# Substitutions in a minibinder against a bacterial B12-binding domain-containing protein

The target was a bacterial B12-binding domain-containing protein.

Target sequence: MANRIKVLLTKPTHDAHDRGARYLARKFRDAGFEVVFTNFLVAEEIIATALQEDVDVIGVSSSAGGHMPVFEELMSGLAAASVDDVLVIGGGIIPDVDARVLAGLGVPAVFGPGASAESAVEFIKEHVRQRSAV

Starting binder sequence: SKEALRELQRDHERYMDEFDDNIREIKRKGGGKAKEEVADLEEIKQDTDNEFKGMIESMKKMIAANQ

All structures and binding effects described here were predicted by computation, and none was measured.

Design 1. With R14D/N22Y/E37S, the binder's predicted hold on the target loosened greatly relative to the starting design, the initial baseline. Binder Arg14 had formed a salt bridge with target Asp96, and binder Asn22 had rested against target Ser116. Binder Glu37 had hydrogen-bonded to the target's Tyr23 and paired with its Lys27. No reliable bound structure emerged. Lost charge pairing was a plausible cause, but no single substitution could be blamed.

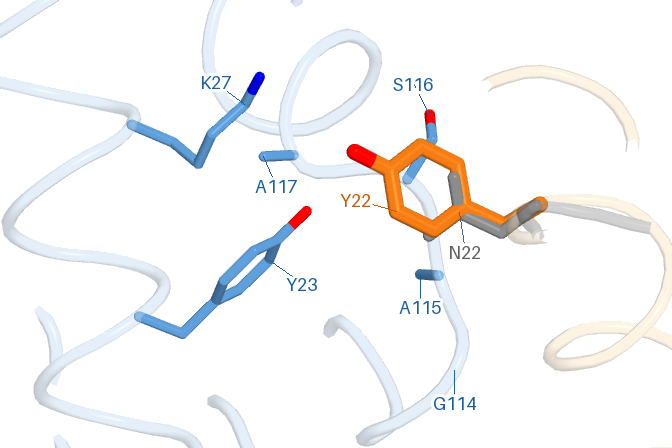
N22Y laid onto the baseline pose near target Tyr23, Lys27 and Ser116, with the old side chain gray, the new one orange and target residues blue. These views use one predicted model apiece and draw its polar contacts as dashes; only those that persist from model to model count as bonds in the text.

Design 2. E18Q was predicted to be roughly neutral for binding and was not kept. Glu18, on the binder's first helix, had lain against Gly114 in a target loop, and glutamine did the same. The two side chains are similar in shape, which suggested that this contact did not require a negative charge.

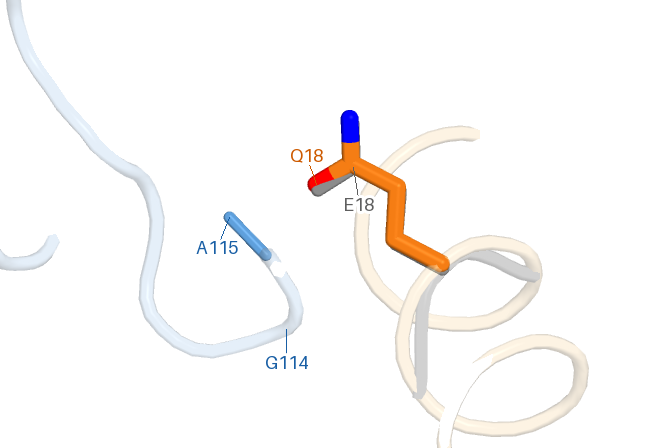
E18Q beside target Gly114 and Ala115.

Design 3. For D11H, the model returned essentially unaltered binding, and the baseline stood. Binder Asp11 had sat close to the like charge of target Asp96. Histidine removed that pairing, touched target Pro95 and Asp96, and hydrogen-bonded to the latter's backbone. These contacts looked more attractive, so they did not explain the lack of gain.

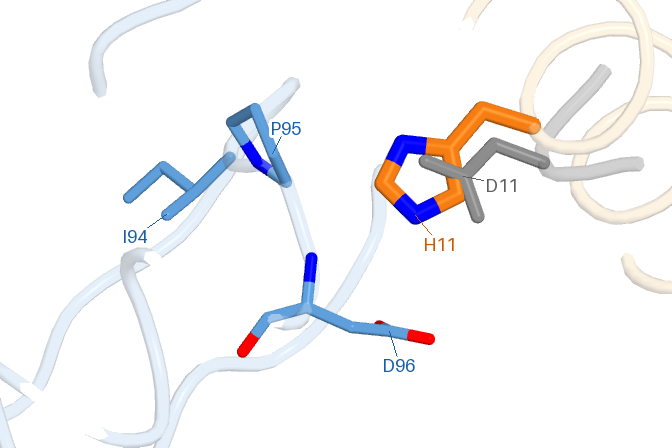
D11H beside target Ile94, Pro95 and Asp96.

Design 4. Y15E/E18Y/D47E left computed affinity about the same and was set aside. At binder position 15, glutamate kept contact with target Gly112 and Pro113 but hydrogen-bonded to the backbone of target Gly114 instead of Ile94. Binder Tyr18 stayed against Gly114. On the second helix, binder position 47 exchanged a salt bridge with target Arg19 for contact with target His17, while binder Met55 reached target Ile93. Gains and losses may have cancelled.

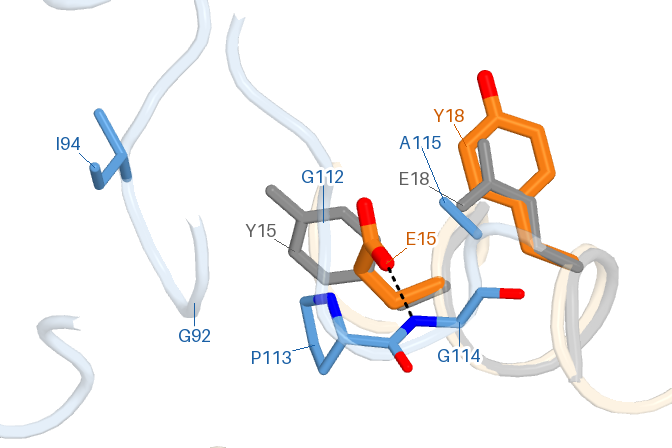
Y15E/E18Y near target Ile94, Gly112, Pro113 and Gly114.

Design 5. L41F seemed to hurt predicted binding severely, so leucine stayed. Leu41, on the binder's second helix, had packed against Tyr23 in a target helix. With phenylalanine, the binder could not be placed with confidence. Both side chains are hydrophobic, so the likely problem was shape: a larger, rigid ring may not have fitted between the helices.

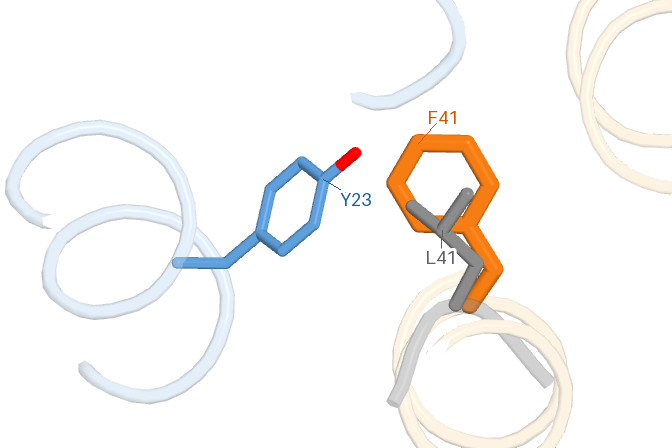
L41F beside target Tyr23.

Design 6. With E43Y present, the binder's modelled grip held about steady, and the baseline was retained. Binder Glu43 had both leaned on target Arg19 and formed a salt bridge with it. Tyrosine preserved only the packing. The charge therefore appeared dispensable, perhaps because binder Asp47 also paired with that arginine.

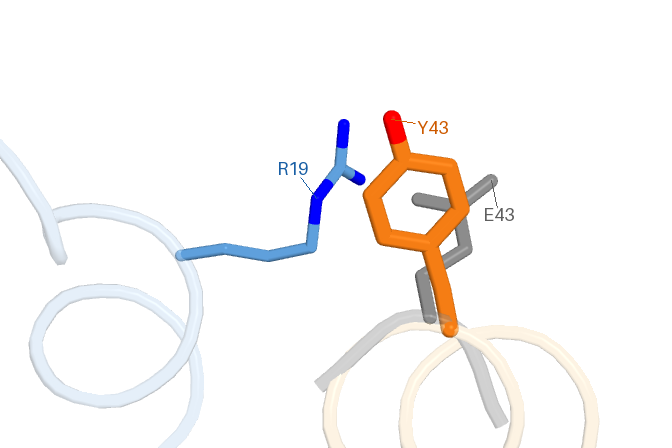
E43Y beside target Arg19.

Design 7. F19L/L41F/T48V was unfavorable for predicted binding and was dropped. In the baseline, binder Phe19 had covered target Pro113 and Gly114, binder Thr48 had touched the same proline, and binder Leu41 had met target Tyr23. The variant gave no trustworthy pose. L41F was the obvious suspect, given its effect alone, although the setback here was smaller for reasons the contacts could not reveal.

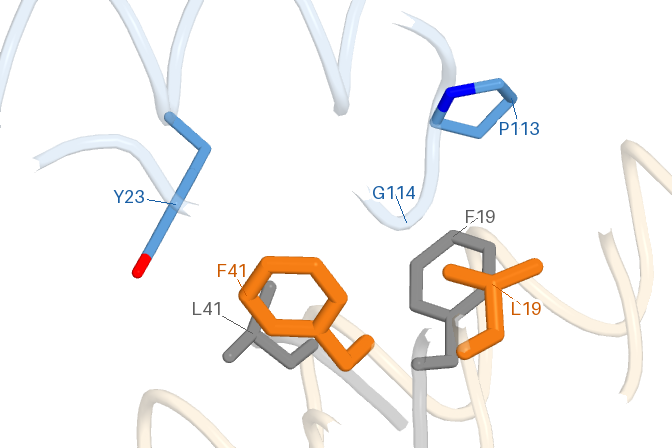
F19L/L41F near target Tyr23, Pro113 and Gly114.

Design 8. Modelling E51N gave much the same binding as the baseline, which stayed in place. Binder Glu51 had rested on target Ile93, whereas the shorter asparagine touched target His17 and hydrogen-bonded to it. Trading one loop contact for another apparently brought no net benefit.

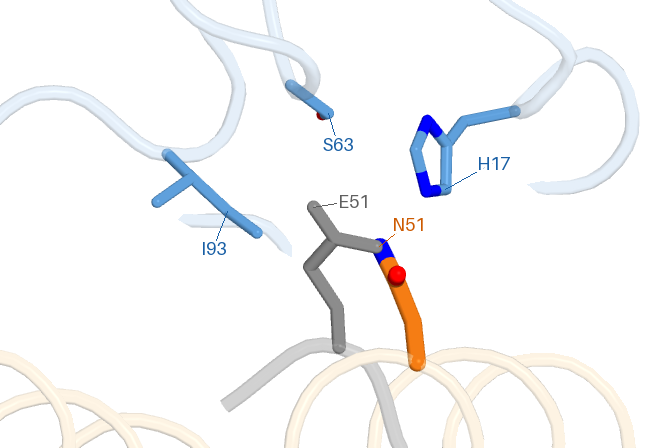
E51N among target His17, Ser63 and Ile93.

Design 9. F19Y/L41D/I44V badly compromised predicted affinity and was discarded. Binder Ile44 had lain across Arg19, Gly20 and Tyr23 on the target helix, and valine shortened that side chain. The other substitutions put a charge where binder Leu41 had met target Tyr23 and added a hydroxyl to the binder ring facing target Pro113. Disrupted nonpolar packing was a reasonable inference, but no dependable complex was available to check it.

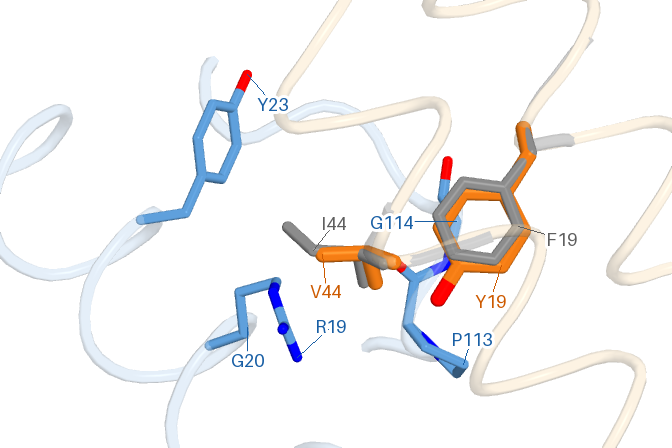
F19Y/I44V laid onto the baseline pose near target Arg19, Gly20, Tyr23 and Pro113.

Design 10. D40K/L41N/D47G appeared to weaken binding in the prediction and was not adopted. Binder Asp40 and Asp47 had formed salt bridges with target Arg26 and Arg19, respectively. The substitutions reversed one charge, removed the other and made binder position 41 polar; glycine also tends to destabilize helices. Any of these could have contributed, and the bound arrangement was uncertain.

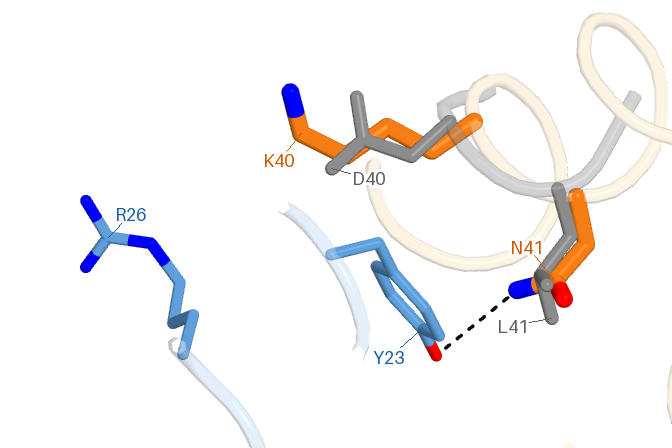
D40K/L41N beside target Tyr23 and Arg26.

Design 11. With I26T, the binder was expected to hold the target about as firmly as before, and the baseline did not change. Ile26, on the binder's first helix, had only grazed target Tyr23, and threonine made no consistent contact with the target. So marginal a contact probably had little to contribute.

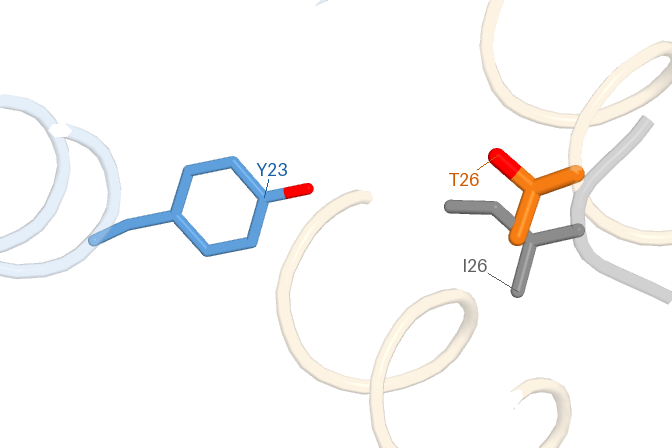
I26T near target Tyr23.

Design 12. F19L/K33E/I44M was computed to be unfavorable for binding and was left behind. Binder Leu19 still met target Pro113 and Gly114, and binder position 33 had no lasting contact before or after. Binder Met44 kept target Gly20 and Tyr23 but lost Arg19, which binder Asp40 now touched. Binder Asn22 also lost contact with target Ser116. The packing may have shifted for the worse, though the responsible substitution was not isolated.

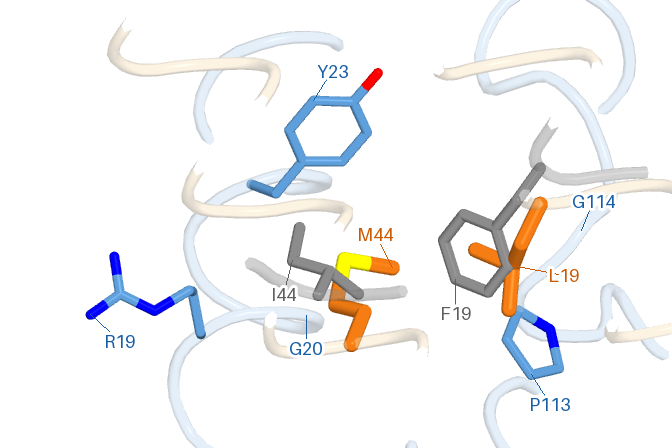
F19L/I44M near target Arg19, Gly20, Tyr23 and Pro113.

Design 13. For Y15H, the model indicated improved binding, and this design became the baseline. Binder Tyr15 had hydrogen-bonded to the backbone of target Ile94 and touched target Gly112 and Pro113. Histidine retained only the proline contact, so the contacts alone did not explain the gain. A smaller ring may have sat more comfortably against these loops, and the hydrogen bond was evidently not essential.

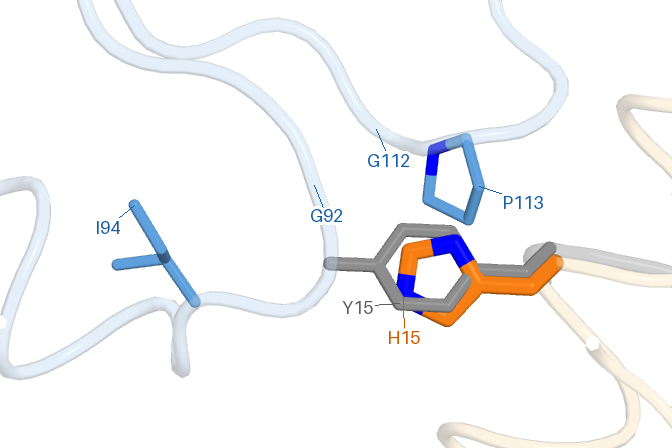
Y15H beside target Ile94, Gly112 and Pro113.

Design 14. E18F/K29Q/T48I sharply reduced computed affinity, leaving the Y15H design as the baseline. Binder Glu18 had lain against target Gly114 and Ala115, binder Thr48 had touched target Pro113, and binder Lys29 had made no stable contact. The variant could not be positioned reliably. Phenylalanine might have crowded the target loop, but tyrosine had been tolerated there in design 4, alongside different substitutions, so the cause remained open.

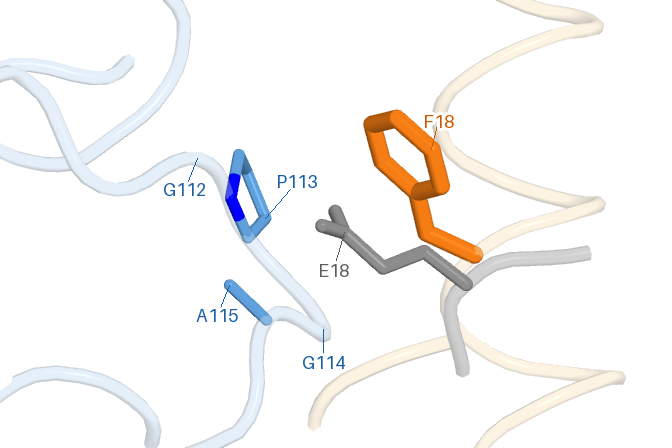
E18F beside target Gly112, Pro113, Gly114 and Ala115.

Design 15. E37D seemed to help predicted binding and was carried forward with Y15H. Binder Glu37 had engaged target Tyr23 and Lys27 but also lay near the like charge of target Glu118. Aspartate lost the hydrogen bond to Tyr23, kept the packing and formed salt bridges with both target Arg26 and Lys27, no longer approaching Glu118. Binder Glu36 also paired with Arg26, although binder Lys33 now sat near that positive charge. On balance, the shorter acid probably matched this basic patch better.

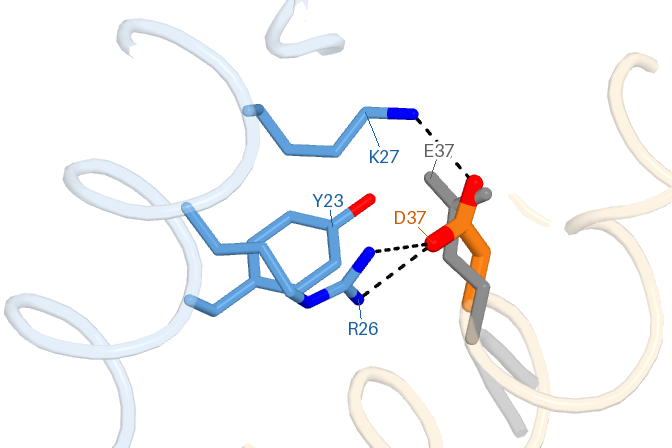
E37D beside target Tyr23, Arg26 and Lys27.

Design 16. With H15K/E43L/T48I, the binder's predicted hold tightened, and all three substitutions entered the baseline. Binder Lys15 kept the contact with target Pro113, and binder Leu43 lay against target Arg19 without the former salt bridge. Binder Ile48 settled onto target Ile93 and Pro113, which threonine had only brushed. Elsewhere, binder Glu18 gained contact with target Gly112 and a hydrogen bond to the Gly114 backbone, and binder Glu51 reached target His17. Fuller hydrophobic packing was a plausible explanation, but none of the three was tested alone.

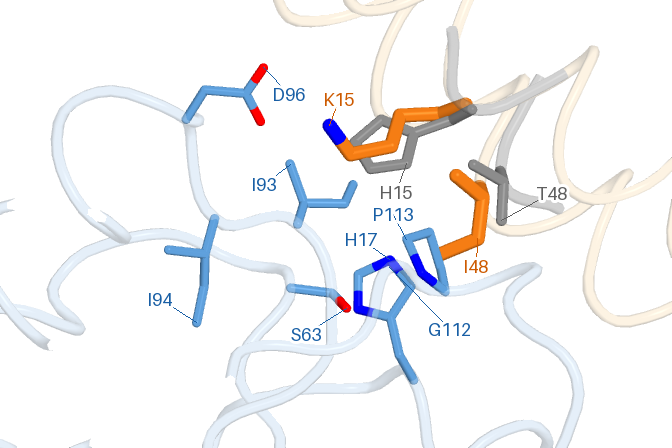
H15K/T48I near target His17, Ile93, Asp96 and Pro113.

Design 17. D37V was predicted to be strongly unfavorable for binding, so aspartate stayed. Valine still touched target Tyr23 but lost the packing on target Lys27 and the salt bridges to target Arg26 and Lys27. Binder Asn22 also lost a hydrogen bond to the backbone of target Ala115, and binder Lys33 no longer lay near target Arg26 or paired with target Asp30. Nonpolar contact apparently could not replace an acid at this position.

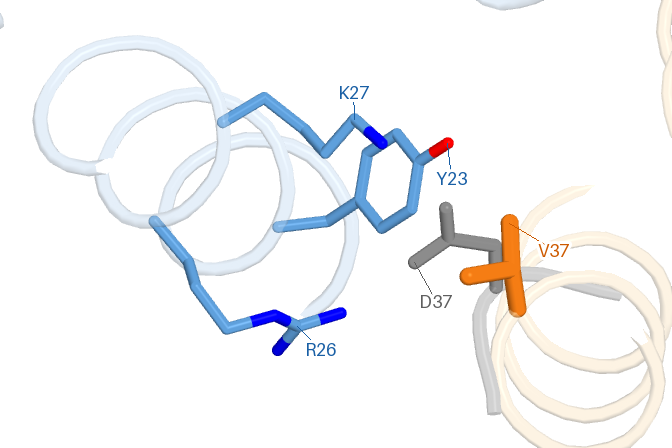
D37V beside target Tyr23, Arg26 and Lys27.

The best overall was design 16, which differed from the start by Y15K/E37D/E43L/T48I. It was predicted to bind far better than the starting design, and its interface was modelled with confidence.

Final binder sequence: SKEALRELQRDHERKMDEFDDNIREIKRKGGGKAKEDVADLELIKQDIDNEFKGMIESMKKMIAANQ

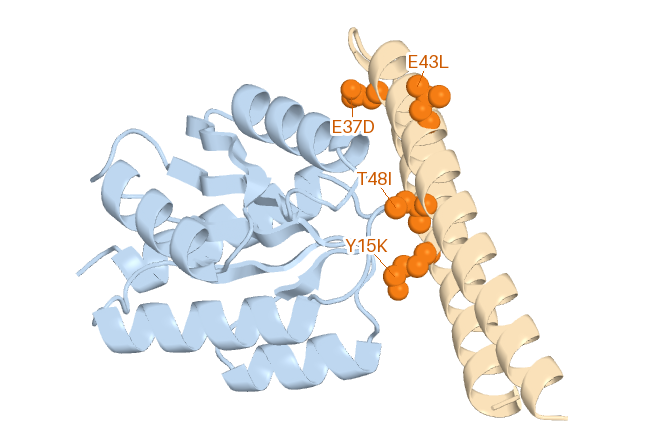
The final complex, with the target pale blue, the binder pale orange and the side chains of Y15K/E37D/E43L/T48I as orange spheres.

The predictions favored a binder whose second helix presented acids to the target's basic helix. The clearest case was binder position 37, facing target Arg26 and Lys27, where aspartate did better than glutamate and far better than valine. Binder Glu36 and Asp40 also paired with target Arg26, and binder Asp47 with target Arg19, though none was varied alone. Binder position 43 did not need a charge. Beside these acids, the predictions favored aliphatic side chains: binder Leu41 against target Tyr23 and, on less direct evidence, binder Ile44 across target Arg19, Gly20 and Tyr23.

Against the target loops, the favored design placed hydrophobic binder residues Phe19, Ile48, Phe52 and Met55 over the patch formed by target Ile93 and Pro113, while polar binder residues Glu18 and Asn22 hydrogen-bonded to the backbone of target Gly114 and Ala115. At binder position 15, histidine was preferred to tyrosine, and lysine served well in combination. The single substitutions at binder positions 11, 18, 26, 43 and 51 made little difference.

The predictions argued most directly against removing the acid at binder position 37 or placing a bulky ring at 41. Every combination that replaced binder Phe19, Leu41 or Ile44 also lowered predicted binding, which favored leaving those side chains in place.